Mutations in a nanobody designed against the Gifsy-2 sugar transporter

Target, the ATP-binding sugar transporter Gifsy-2 from Enterobacterales: MRAFNESQLNVFLNAFGQSIETSTGITFTGIVEVIPVSIDTGGGGFIEGEETYVSAKKADIVTAGVTINSVLIIEGENFVVYNIVDDLSGMVNVYYRTEQGQSFAENY

Starting nanobody, numbered sequentially along the chain: EVQLVESGGGLVQPGRSLTLSCAASGFTLSLYIMGWYRQAPGKQRELVALIRNGRTLYADSVKGRFTISRDNAKNSIYLQMNSLRPEDTALYYCAKLERGAYTPDEDNVDYWGQGTQVTVSS

Predicted structure:
């Protein structure tokens, strides 16, 4: 668990974060991370994919009302939240995928 | 294995310039926040500059004089230090921050180089 103070966090978010908008028009700043993953195709093979999350202040996520199935607008493209992980650091990781990716995951 | 190798330090007169280099191996540099910290004698190690994906962060004491840059083809970062002052005298460390770091605190540094000495003196 990382210990940090608010001032250092704000400096870091301002430098490395980007603006994220909710479908309700509320914005917050978050640091985007991409994690490579292997996706099982069900035929004994795998394809390479990516999971994407944004790290943001918990308070900002609460204020913005972001929950699972919320829509985020990032660089003009729509994404659907499918998981939110709170490690109790004061930050949360909000996992998202395209609407196309969300529909694929729900049908399988 | 992760390695960070610094070079380019030396003795220079005030007002002059130096370029530090850090060659990284064992990981893809562009996936991580990379940067430079420095430690002057008798002082704690402090942030100088960080970079990721074209985004940068500078300590107030070096803003406008120092420029951090990255060359992905050489898996290296650089620190251009202009208008050097005696208070810039320090051991300069290349650093790789752990993924998910949220502050520039040195506790978030995953790997350090061995350091390269910069001495600014007349």
């Amino acid at each position: 668990m990382r210990a940090f103070n608010e001032s250092q966090l704000n400096v870091f978010l301002n430098a490395f974060g980007q603006s994220i908008e909710t479908s309700t028009g509320i914005t917050f700043t978050g640091i985007v991370e991409v994690i490579p993953v292997s996706i099982d195709t069900g035929g004994g093979g795998f394809i390479e994919g990516e999971e994407t999350y944004v790290s943001a202040k918990k308070a900002d996520i609460v204020t913005a009302g972001v929950t699972i199935n919320s829509v985020l607008i990032i660089e003009g493209e729509n994404f659907v939240v499918y998981n939110i992980v709170d490690d109790l650091s004061g930050m949360v990781n909000v996992y998202y995928r395209t609407e196309q990716g969300q529909s694929f995951a729900e049908n399988y | 294995e992760v390695q960070l190798v610094e070079s380019g330090g030396g003795l220079v007169q005030p007002g002059r310039s130096l370029t530090l280099s850090c060659a990284a191996s064992g990981f893809t540099l562009s996936l991580y926040i990379m940067g430079w910290y420095r430690q002057a004698p008798g002082k704690q190690r402090e942030l100088v500059a960080l970079i990721r994906n074209g985004r940068t962060l500078y300590a107030d004491s070096v803003k406008g004089r120092f420029t951090i840059s990255r060359d992905n083809a050489k898996n290296s970062i650089y620190l251009q230090m202009n208008s050097l002052r005696p208070e810039d005298t320090a051991l300069y460390y290349c650093a790789k921050l752990e993924r998910g770091a949220y502050t520039p605190d040195e506790d978030n540094v995953d790997y350090w180089g061995q350091g390269t000495q910069v001495t600014v003196s007349s």

All structures and binding effects were computed rather than measured.

The first candidate, Y102R, scored above the starting design and became the running best. In CDR3, the tyrosine had rested against target R2, L9 and M91. Arginine kept L9 and M91, formed a salt bridge with target D87 and hydrogen-bonded to target S55, S89 and N93. Reaching this polar patch probably accounted for the gain.

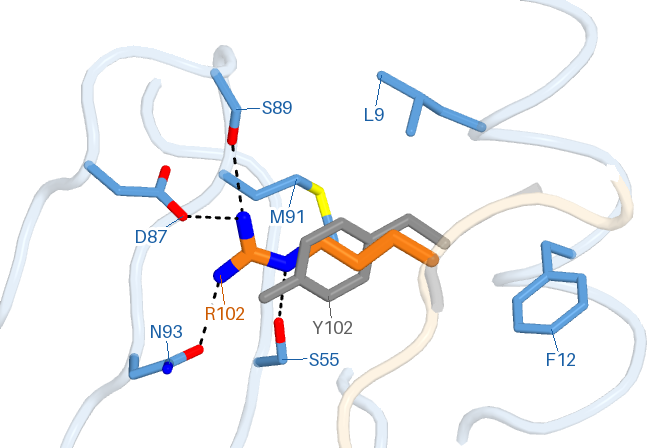
Y102R, with the old side chain gray, the new one orange, and target L9, F12, S55, D87, S89, M91 and N93 blue. These views use one predicted model apiece and draw its polar contacts as dashes; only those that persist from model to model count as bonds in the text.

I33M in CDR1 gave a poorer predicted binder and was dropped. Methionine met target F12 and F16 as isoleucine had, but binder L97 and A101 lost F12, and binder R102 lost its hydrogen bond to target S55. The longer side chain may have nudged CDR3 aside.

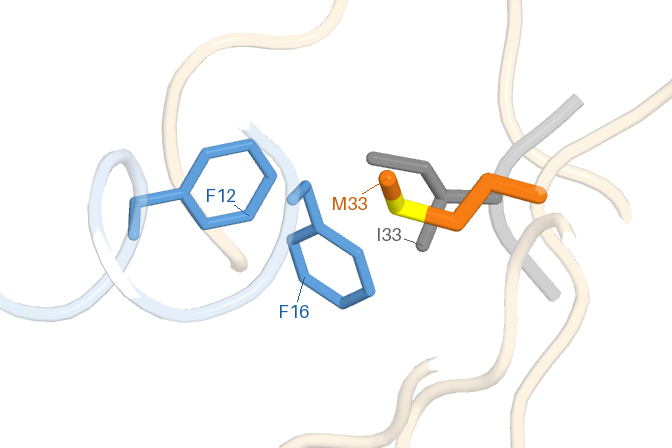
I33M beside target F12 and F16.

D105S left predicted binding about the same and was not kept. Neither side chain at this CDR3 position touched the target consistently, which may explain why removing the charge mattered so little.

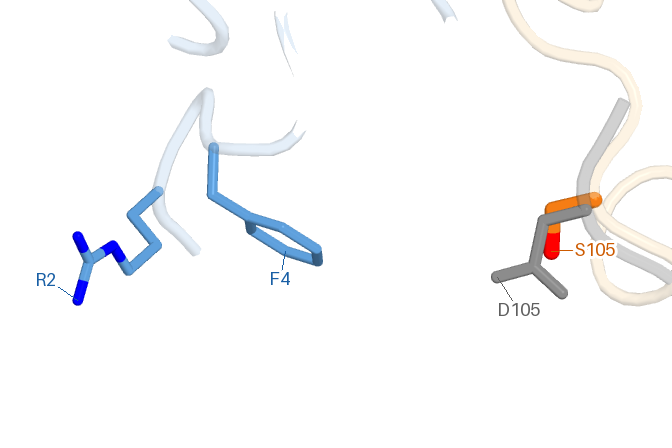
D105S shown with target R2 and F4.

With R52V, predicted binding was far weaker, so arginine stayed. This CDR2 residue had lain against target F16, hydrogen-bonded to the V32 backbone and formed a salt bridge with E33. The mutant could not be placed reliably on the target, plausibly because a short, nonpolar valine could supply neither polar interaction.

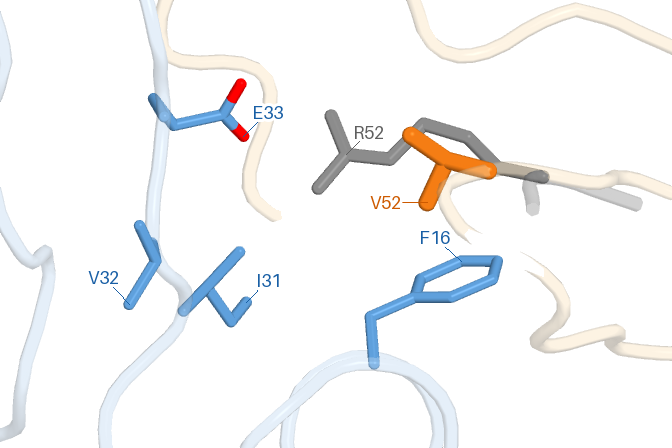
R52V near target F16, I31, V32 and E33.

L50R scored far below the running best and was discarded. The CDR2 leucine had sat against the rings of F12 and F16 on the target helix. No dependable complex emerged with arginine, whose charge was probably costly to bury there.

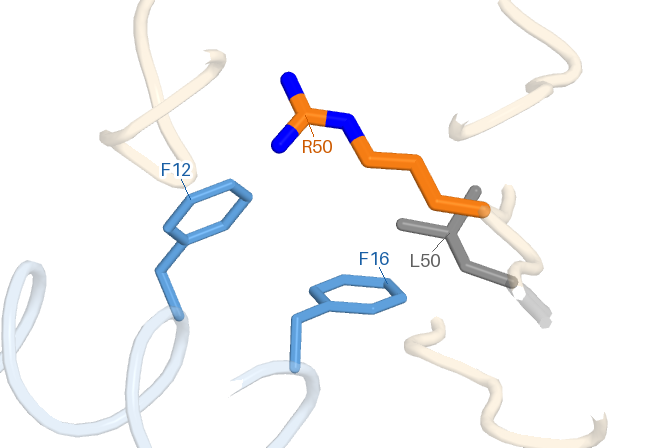
L50R next to target F12 and F16.

R52H made a better predicted binder and was carried forward. Histidine stayed against target F16 and replaced the salt bridge to E33 with packing and a hydrogen bond. Binder N53 took over the bond to the target V32 backbone, and binder L31 reached target P36, although binder T103 lost target L9. Histidine may have been compact enough to let its neighbors approach while, unlike valine, still offering E33 a polar partner.

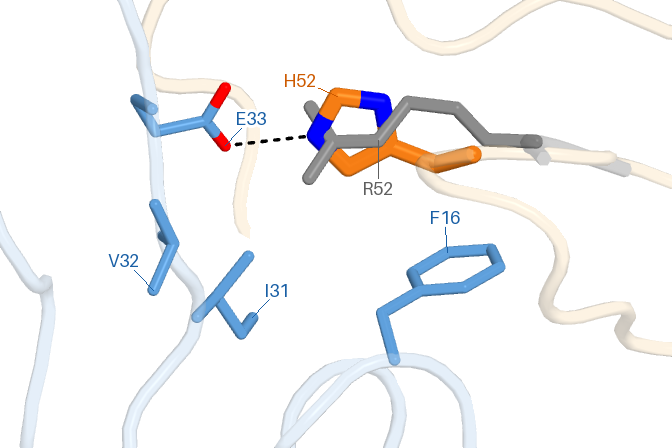
R52H with target F16, I31, V32 and E33.

R55Y+L97G+R102N was expected to hurt binding badly and was set aside. In the running best, binder R55 in CDR2 had touched target F16, binder L97 in CDR3 had touched F12, and binder R102 had engaged D87, M91 and N93. The candidate's placement was uncertain. Removing the leucine side chain and the salt bridge to D87 could both have contributed, but no single mutation could be blamed.

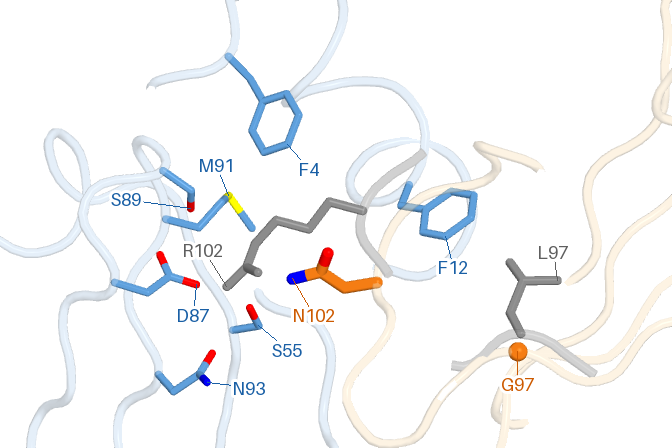
R102N and L97G laid onto the earlier design's pose, with target F4, F12, S55, D87, S89, M91 and N93.

T56V scored about level with the running best, which stayed unchanged. Both threonine and the similarly shaped valine only grazed target A15 and F16 from CDR2, suggesting that the hydroxyl contributed little.

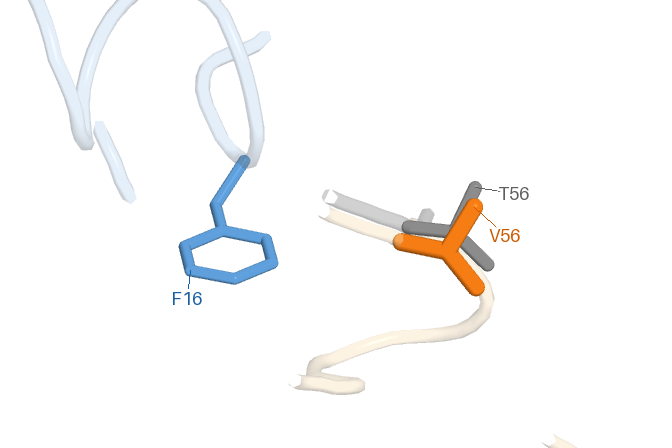
T56V alongside target F16.

Predicted binding was weaker with L57H, and leucine was retained. This CDR2 leucine had covered target V11, F12, A15 and F16, whereas histidine no longer reached F12. A polar ring was probably a poorer match for this hydrophobic face of the helix.

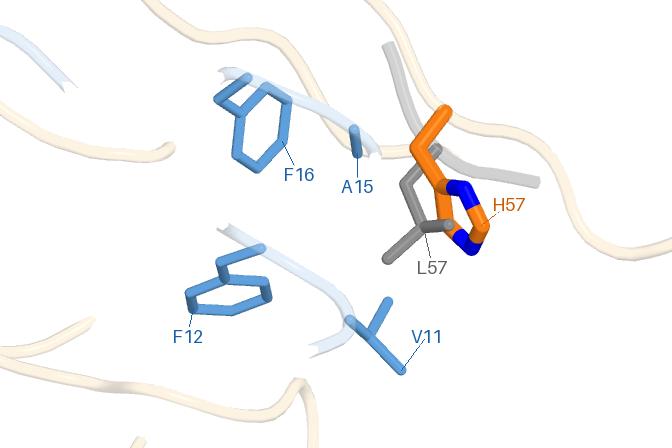
L57H facing target V11, F12, A15 and F16.

R102Y+P104M+V109I, all in CDR3, scored above the running best and replaced it. Y102 gave up arginine's bonds to target D87 and N93, but settled among F4, L9, F12, I31, S55 and M91 and hydrogen-bonded to E33, a more extensive fit than tyrosine had made at the start. Binder P104 had touched target V11 and F12, while M104 lay against Q8 and F12 and bonded to Q8 through its backbone. Binder T103 also gained a hydrogen bond to Q8, and binder L57 lost F12. Position 109 made no lasting contact before or after. Replacing the rigid proline may have let the loop seat tyrosine differently, though the mutations were not separated.

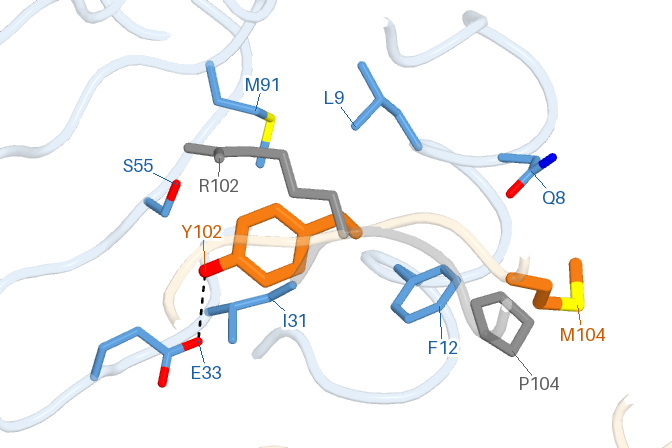
R102Y and P104M among target Q8, L9, F12, I31, E33, S55 and M91.

L50D produced a far poorer predicted binder and was rejected. Leucine had still been resting on target F12 and F16, and with aspartate no convincing bound arrangement was found. Both signs of charge had now fared badly here, pointing to a need for a nonpolar side chain.

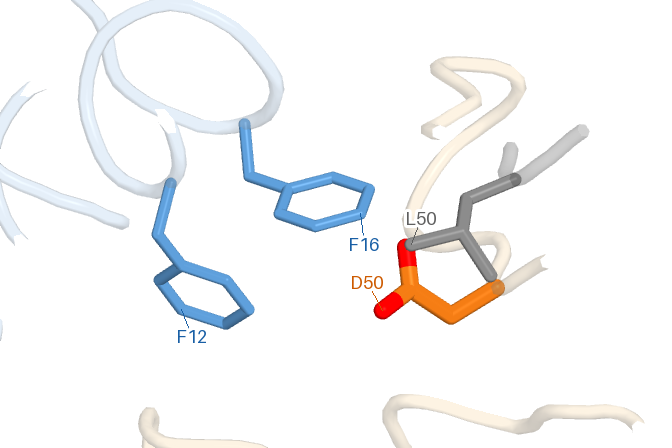
L50D beside target F12 and F16.

L31V+G100V+Y102W scored far below the running best and went no further. In CDR1, shortening L31 preserved contact with target P36 but lost V34. In CDR3, position 100 only brushed the target as either glycine or valine. W102 kept much of tyrosine's packing but lost target F4 and the hydrogen bond to E33, while binder M104 gained target V11. The missing tyrosine hydroxyl was one plausible cause, but its effect could not be separated from the other changes.

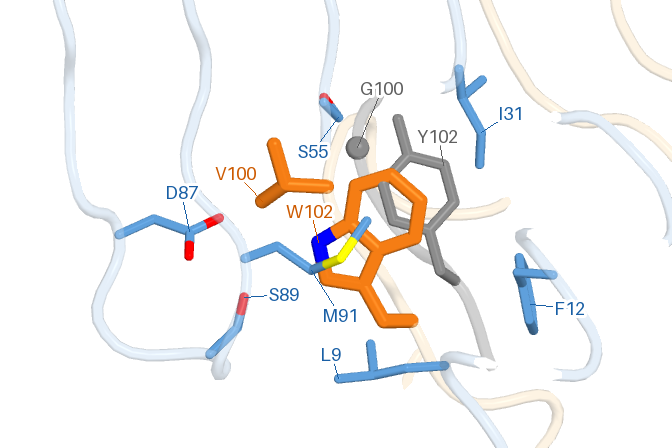
Y102W and G100V with target L9, F12, I31, S55, D87, S89 and M91.

For L57F+A101T+Y102R, predicted binding was much weaker, and none of the mutations was kept. Binder F57 met the same helix residues as leucine, and T101 in CDR3 made firmer contact with target F12. R102 regained the salt bridge to target D87 but lacked much of tyrosine's packing and its bond to E33. Binder H52 also lost E33 and binder L50 lost F12, although binder R99 formed a salt bridge with E33. Since Y102R alone had helped earlier, either the altered surroundings or the accompanying mutations probably made the difference.

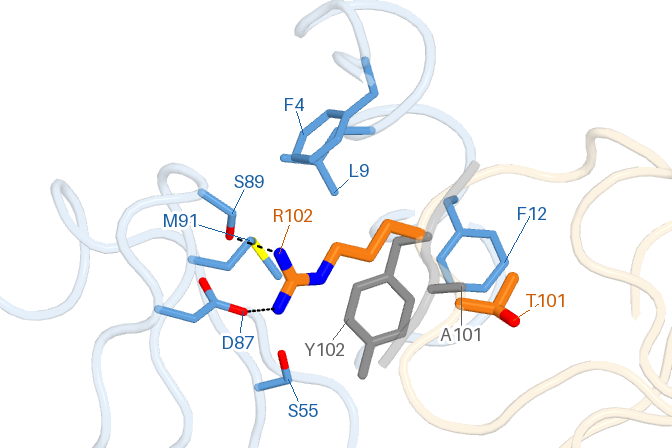
Y102R and A101T near target F4, L9, F12, S55, D87, S89 and M91.

T56S made no appreciable difference to predicted binding and was not adopted. Serine, like threonine, only skimmed target A15 and F16, consistent with a peripheral position. Binder M104 picked up target V11 without evident benefit.

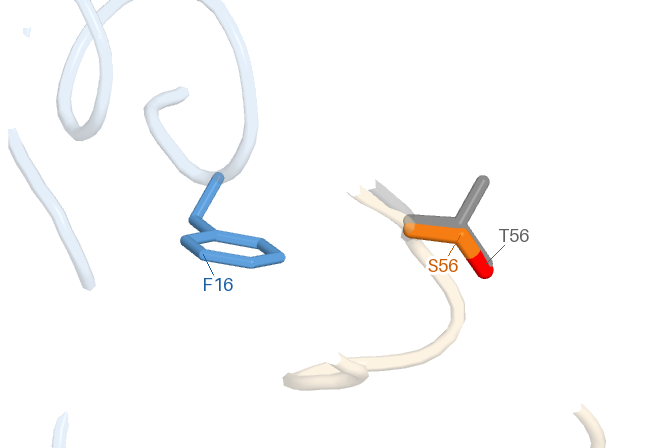
T56S shown with target F16.

R55I+R99W+A101M was expected to hurt greatly, so the running best stood. Binder R55 had leaned on target A15 and F16, while in CDR3 R99 had touched target I35 and A101 had scarcely reached F4 and F12. The bulkier CDR3 residues might have crowded the interface, but without a trustworthy complex the cause remained unresolved.

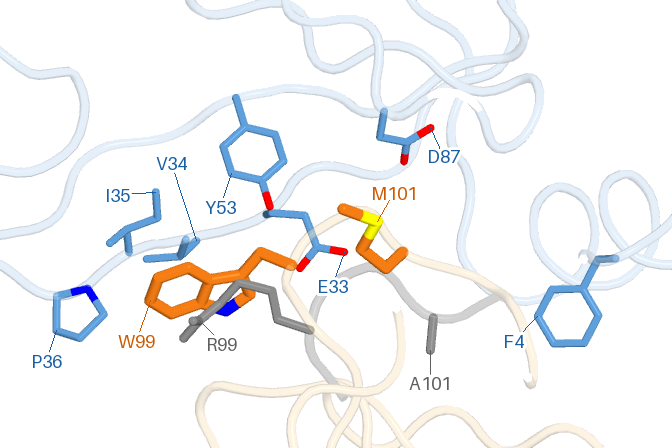
R99W and A101M with target F4, E33, V34, I35, P36, Y53 and D87.

T103S in CDR3 scored about even with the running best, and threonine remained. Serine lost contact with target F4 but preserved the hydrogen bond to Q8, so threonine's methyl group appeared dispensable.

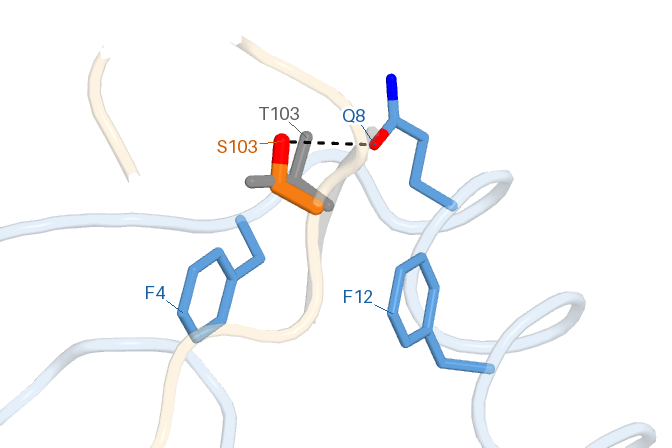
T103S near target F4, Q8 and F12.

The reversion H52R was a far poorer predicted binder and was not kept. Arginine recovered its salt bridge to target E33 and its bond to the V32 backbone, and binder R55 bonded to the target G17 backbone. However, binder N53 lost its own bond to V32, binder L31 lost target V34, and R55 lost target A15. The longer side chain seemed to make its contacts at its neighbors' expense.

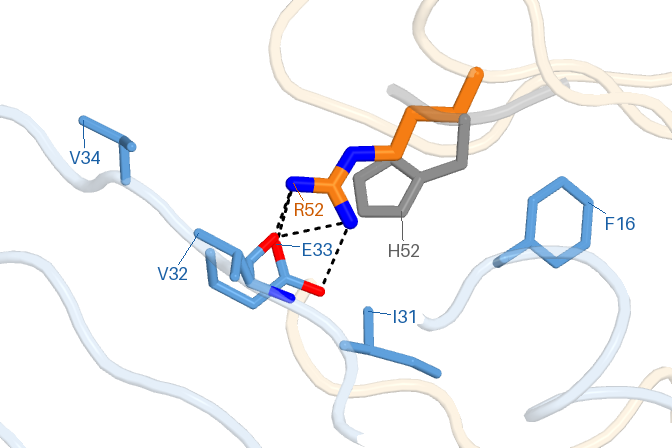
H52R with target F16, I31, V32, E33 and V34.

The overall best design carried R52H+P104M+V109I, with position 102 back at its original tyrosine. It scored far above the start, and its interface was predicted with confidence.

Final nanobody: EVQLVESGGGLVQPGRSLTLSCAASGFTLSLYIMGWYRQAPGKQRELVALIHNGRTLYADSVKGRFTISRDNAKNSIYLQMNSLRPEDTALYYCAKLERGAYTMDEDNIDYWGQGTQVTVSS

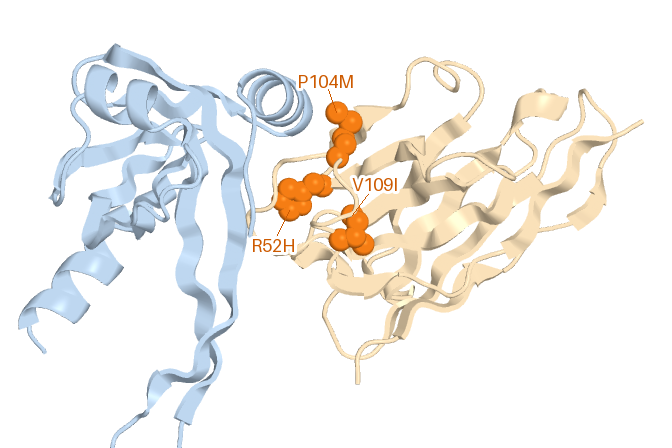
The whole final complex, with the target pale blue, the binder pale orange and side chains that differ from the start as orange spheres.

The predictions favored nonpolar cover for the target helix around F12 and F16, supplied by binder I33, L50, L57 and L97. Along the neighboring target strand, they favored a compact polar histidine at binder position 52, bonded to target E33, with binder N53 on the V32 backbone and binder L31 against V34 and P36. In CDR3, the preferred combination placed Y102 among the target's hydrophobic residues with a hydrogen bond to E33, a small hydroxyl-bearing residue at 103 bonded to target Q8, and M104 against Q8 and F12. Arginine at 102 helped in the original loop, and I109 had no demonstrated role of its own.

Binder positions 56 and 105 tolerated the mutations tried. The predictions argued against charge at 50, methionine at 33, histidine at 57, and valine or arginine at 52. In the later designs, they favored keeping the surrounding packing and hydrogen bonds over trading them for a salt bridge.